# Substitutions in a minibinder against an Abi family protein

The binder covers a largely helical surface of an Abi family protein from Alphaproteobacteria, where nonpolar side chains lie beside loops bearing charged groups. Every effect on binding described here comes from computation, as does every structure; none is measured.

Target sequence: MAESQVPYPYDAATIASLKASLSEPRFATYLAKARGNEAFAFALYLYNARLAKSFLFPLSVAEVTLRNAVDGVLLQLFGAAWHQDANFRDTVLTPESLSALDKAMQRARSIERSKVIAELTFDFWSNLFRNEYADLWRTKANVAFPGLAHGEGRHEIQSLVREINRLRNRVAHHEPILDMNVPDLHSKIIKLVELRSKVTVDWMRHHSTVSVVMRTRPNLAGSAPVTLASRADQRFEIVERTSTLVRLAREKAQTCAAFVCIDEGGVAGAITHQQLAHYIATKALEMDGVIDLGDHTVSDILNNPAVADGFRAVLAGSSFFDAVKILKEPKTRVVVAVNPDDGAPVGVVLRAHRRY

Starting binder: MEEKRKMMKKMGRQLLKLANRLDKNDDYYIDQELMEEFIRAVWKFALVLEDADDDDDMKKLSKLEKKINKLIDKIEEMLD

The binder's first helix lies along target residues His278 to Val290, its second reaches Ala249, Leu276 and Ile280, and the loop between them meets His353. The binder has 80 residues, so every higher number below belongs to the target. Each design is compared with its parent, the best design so far.

## Lys9Tyr, Asp23His and Tyr29Trp

Q: What do three new aromatic side chains do in the first helix and loop?

A: They are predicted to weaken binding greatly, and the parent stays. In the parent, Lys9 forms a salt bridge with Asp288, Asp23 grazes Arg333, and Tyr29 rests against His353 and Arg354. The new design cannot be placed reliably, so losing the lysine's charge is only one possible cause.

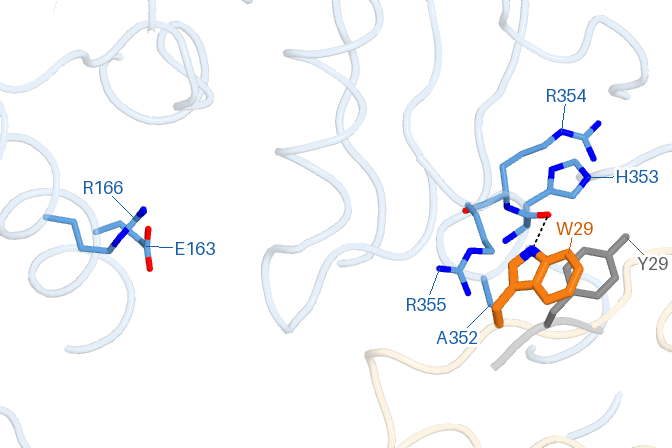
Tyr29Trp near target His353 and Arg354, with the old side chain gray, the new one orange and target residues blue. Only one of the repeated predictions is pictured each time, with dashes for its possible hydrogen bonds; some don't hold up in repeat predictions, and the text doesn't count them.

## Gly12Ala and Asn20Tyr

Q: How does the first helix take two larger residues?

A: The modelled interaction gets stronger, and this design becomes the parent. Gly12 hardly reaches Ala281 and Leu285, whereas alanine's methyl group settles against both. Alanine also favors helices more than glycine does. Position 20 makes no lasting contact either way, so Ala12 is the likelier contributor, though it is not tested alone.

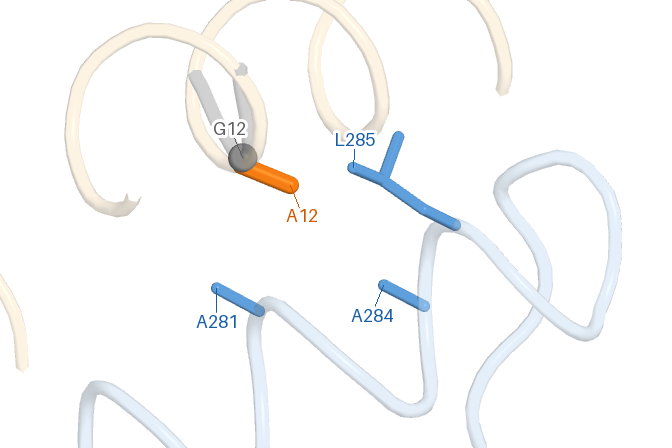
Gly12Ala beside target Ala281 and Leu285, with the old binder overlaid on the new pose.

## Glu33Trp and Glu36Ser

Q: What happens when the second helix gives up two negative charges?

A: Predicted binding weakens, so neither substitution is kept. Glu36 pairs with Arg235, an interaction that the short, neutral serine does not replace. Neither residue at position 33 engages the target, which points to the lost salt bridge as the probable cost.

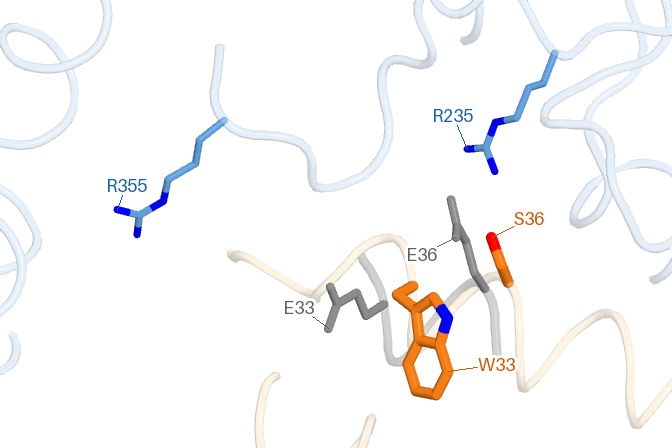
Glu36Ser and Glu33Trp with target Arg235 and Arg355.

## Arg5Lys, Ala19Val and Leu22Met

Q: What comes of three conservative substitutions along the first helix?

A: Together they are predicted to strengthen binding, and all are carried forward. Val19 sits against His278, which alanine only brushed, and Met22 just reaches Gln274. Lys5 gives up arginine's salt bridge and hydrogen bond to Asp288 but lies against Gly289 and Val290. Added nonpolar contact may outweigh that loss.

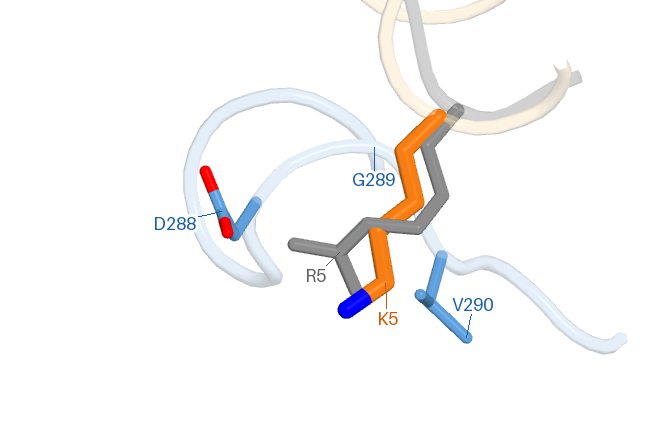
Arg5Lys beside target Asp288, Gly289 and Val290.

## Met8Tyr, Met22Asn and Glu36Trp

Q: What follows from replacing two methionines and a glutamate?

A: The modelled interaction gets much weaker, and the parent is retained. The substitutions disturb Met8's fit against Ala284 and Gly289, Met22's light touch on Gln274, and Glu36's pairing with Arg235. No dependable bound arrangement emerges, leaving crowding and lost charge as conjectures.

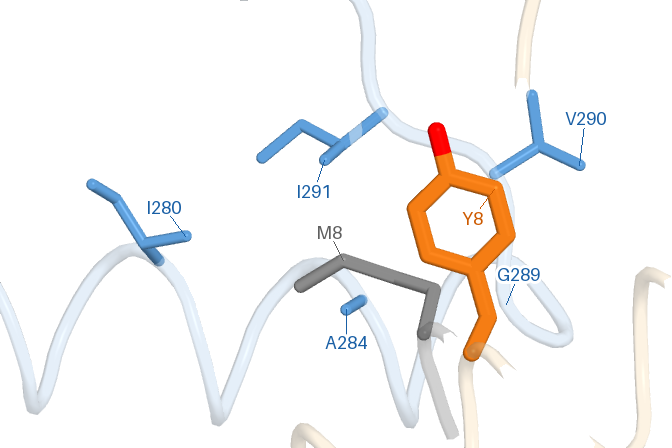
Met8Tyr among target Ala284, Gly289 and Ile291.

## Leu15Phe and Leu16Met

Q: How do other nonpolar residues fare in place of the first helix's adjacent leucines?

A: This pair is predicted to weaken binding sharply and is dropped. Leu15 contacts Ala281, but Phe15 meets Ala277 and His278 instead. Met16 keeps leucine's partners, His278 and Ala281, while Trp43 loses Ala253. The larger ring may shift how the binder sits on the target helix.

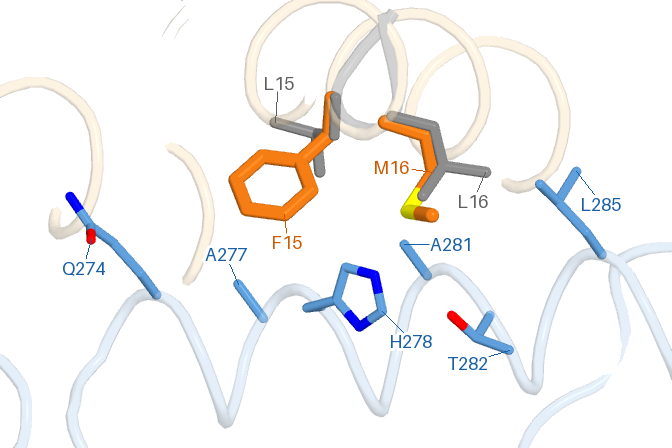
Leu15Phe and Leu16Met near target Ala277, His278 and Ala281, with the old binder overlaid on the new pose.

## Lys9Arg and Ala12Ile

Q: What if positions 9 and 12 keep their character but grow?

A: Predicted binding becomes far weaker, so the parent stands. Lys9 contacts Leu285, Asp288 and Gly289, and Ala12 nestles against Ala281 and Leu285. The new design's placement is too uncertain to assign contacts. Arginine preserves the charge, so a plausible guess is that branched isoleucine overfills the gap between the helices.

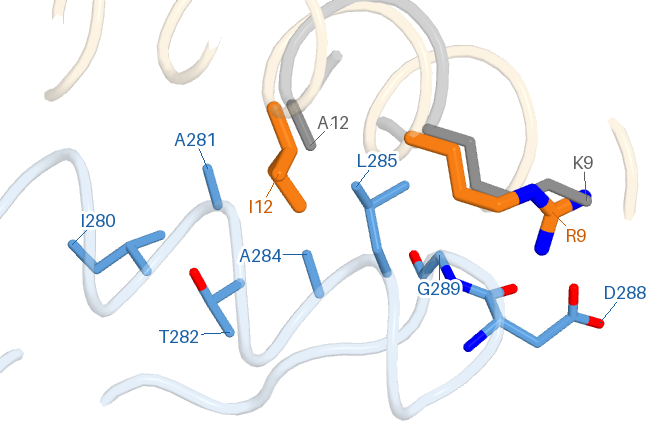
Lys9Arg and Ala12Ile overlaid on the parent's pose, near target Ala281, Leu285 and Asp288.

## Glu33Met

Q: What does a nonpolar residue do at position 33 in the second helix?

A: The modelled interaction is essentially unchanged, and Glu33 stays. Neither side chain holds a contact with the target, which probably explains the indifference.

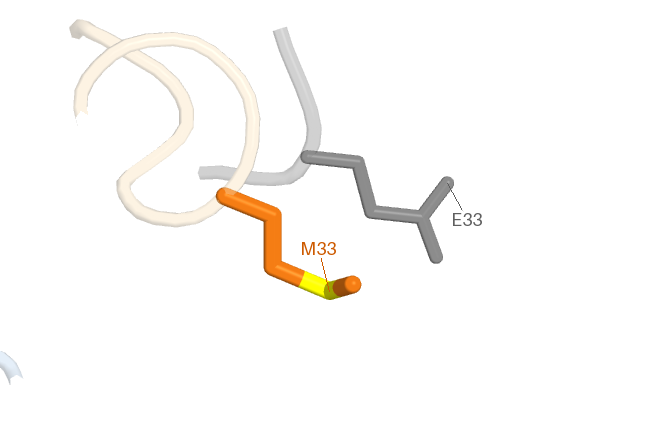
Glu33Met, with no target residue near enough to show.

## Lys9Tyr and Asp27Glu

Q: How does tyrosine at position 9 fare alongside a longer acid in the loop?

A: The combination is predicted to weaken binding severely and is set aside. Tyr9 still meets Leu285 but loses Gly289 and the salt bridge to Asp288. Position 27 stays off the interface, so the missing lysine is the likely cause.

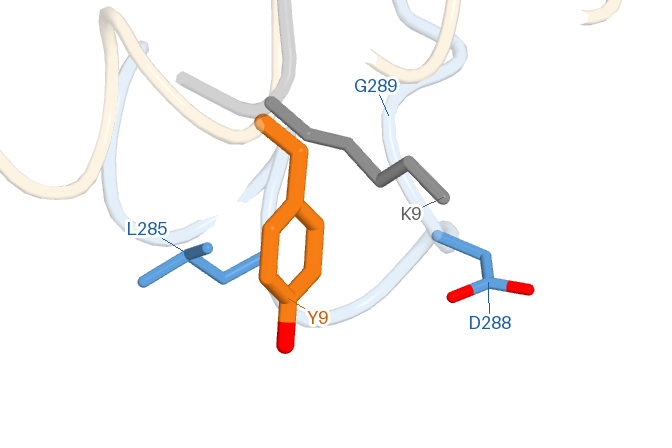
Lys9Tyr beside target Leu285, Asp288 and Gly289.

## Lys5Thr and Trp43Val

Q: What is the effect of a smaller side chain in each helix?

A: Predicted binding stays about level, and the parent remains. Thr5 keeps Gly289 but loses Val290. Val43 retains Ala249 and Leu276, trading Ala253 and Ile280 for Ala277. Elsewhere, the salt bridges from Glu36 to Arg235 and Asp51 to Arg250 disappear, while Leu15 gains Ala277 and Leu47 gains Leu293. These shifts may cancel out.

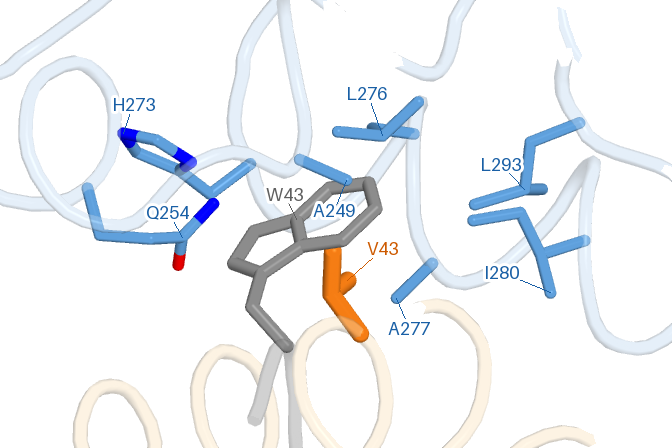
Trp43Val among target Ala249, Leu276, Ala277 and Ile280.

## Ile30Val and Glu50Lys

Q: What results from trimming a loop residue and reversing a charge in the second helix?

A: The modelled interaction gets stronger, making this the new parent. Glu50 hydrogen-bonds to the backbone of Leu293 but sits near the negative Asp292. Lys50 loses that bond and rests against Asp292, plausibly relieving repulsion. In the loop, Val30 skims Ala352 where isoleucine skimmed His353. Tyr28 and Gln32 also gain hydrogen bonds, to Gln274 and the Ala257 backbone respectively, so either substitution could contribute.

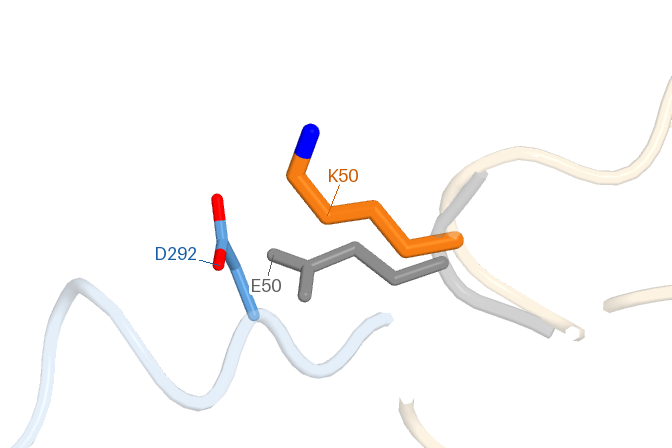
Glu50Lys beside target Asp292, with the old binder overlaid on the new pose.

## Asp51Leu

Q: What happens when the neighboring acid becomes leucine?

A: This substitution is predicted to weaken binding greatly, so Asp51 is kept. Neither residue contacts the target consistently here, although Asp51 pairs with Arg250 in the previous parent. Farther away, Tyr28 loses His353 and Glu36 loses Cys256 and His273, while Arg40 and Trp43 gain Gln254. The contacts do not explain so large an effect.

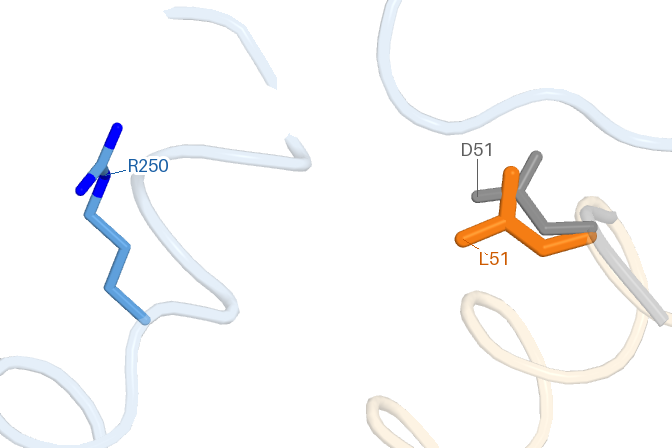
Asp51Leu near target Arg250.

## Lys5His and Val19Tyr

Q: How do rings at these two first-helix positions affect the design?

A: They make no appreciable difference to predicted binding and are not adopted. His5 keeps Gly289 and Val290 as neighbors, and Tyr19 keeps Gln274 and His278. Asp23 gains a salt bridge with Arg333, while Tyr28 loses His353. Both substituted sites appear to accept varied shapes.

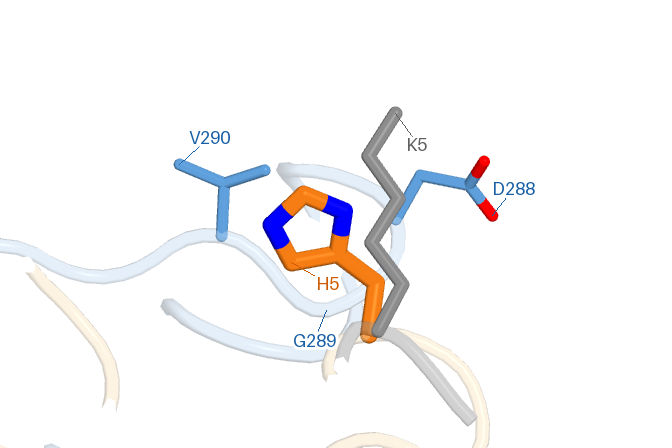
Lys5His beside target Asp288, Gly289 and Val290.

## Trp43Phe

Q: What does a smaller aromatic ring do in the second helix?

A: It is predicted to strengthen binding, and this design becomes the parent. Both rings contact Leu248, Ala249 and Leu276, but phenylalanine exchanges Phe259 for Ile280 and Leu293. It seems to fit this nonpolar patch better than the bulky tryptophan, while reaching more of it than valine does.

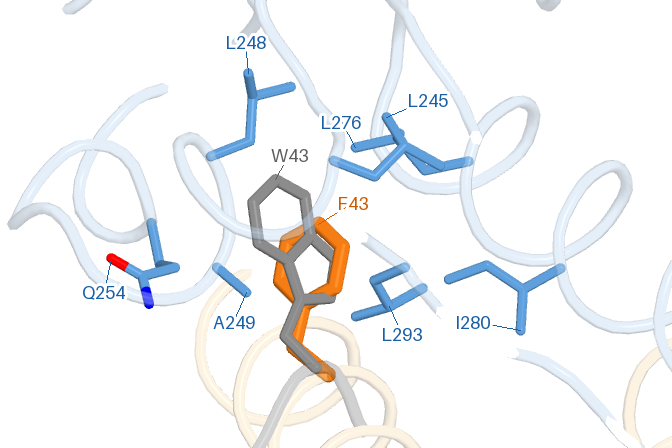
Trp43Phe among target Leu248, Ala249, Leu276, Ile280 and Leu293.

## Ala46Val

Q: What does extra bulk do one helical turn farther along?

A: The modelled interaction holds about steady, and Ala46 stays. Either residue touches Leu293. Met8 gains Ile291 as Phe43 loses Leu248, suggesting that contact is merely redistributed.

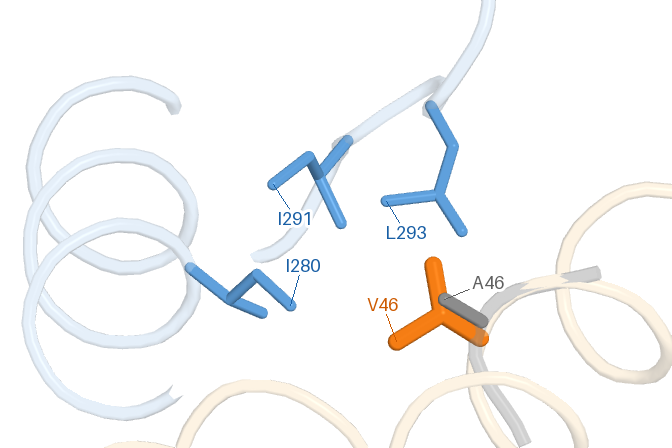
Ala46Val near target Ile280, Ile291 and Leu293.

## The resulting binder

The best design is the one that introduces Trp43Phe. It also carries Arg5Lys, Gly12Ala, Ala19Val, Asn20Tyr, Leu22Met, Ile30Val and Glu50Lys. Its interface is modelled with confidence, and its predicted binding is far stronger than the starting binder's.

Final sequence: MEEKKKMMKKMARQLLKLVYRMDKNDDYYVDQELMEEFIRAVFKFALVLKDADDDDDMKKLSKLEKKINKLIDKIEEMLD

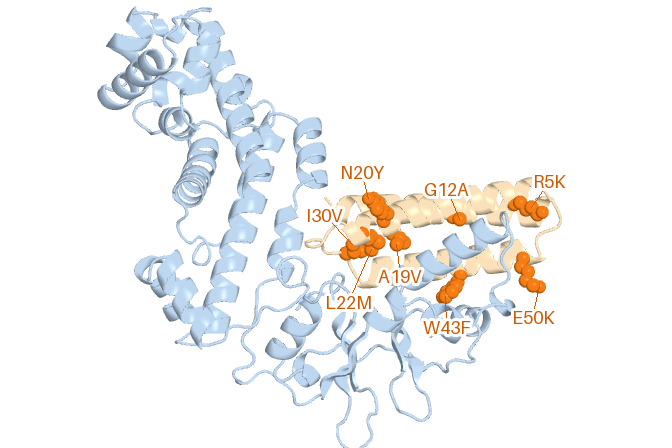
The final complex, with the target pale blue, the binder pale orange and side chains that differ from the start as orange spheres.

## What this target wants from a binder

Along the first helix, the predictions favor a close nonpolar fit against target His278 to Leu285, supplied by Met8, a small Ala12, Leu15, Leu16 and Val19. On the second helix they favor phenylalanine at position 43, with Ile39, Val42, Ala46 and Leu47 helping to cover Leu276, Ile280 and Leu293. Around this core they favor complementary charges: Lys9 by Asp288, Glu36 by Arg235 and Lys50 by Asp292. Positions 5, 19 and 33 appear tolerant.

The predictions argue against leucine at position 51. Less certainly, because the substitutions come in groups, they also disfavor added bulk at positions 8, 12 and 15, replacing Lys9 or Glu36, and an acid at position 50.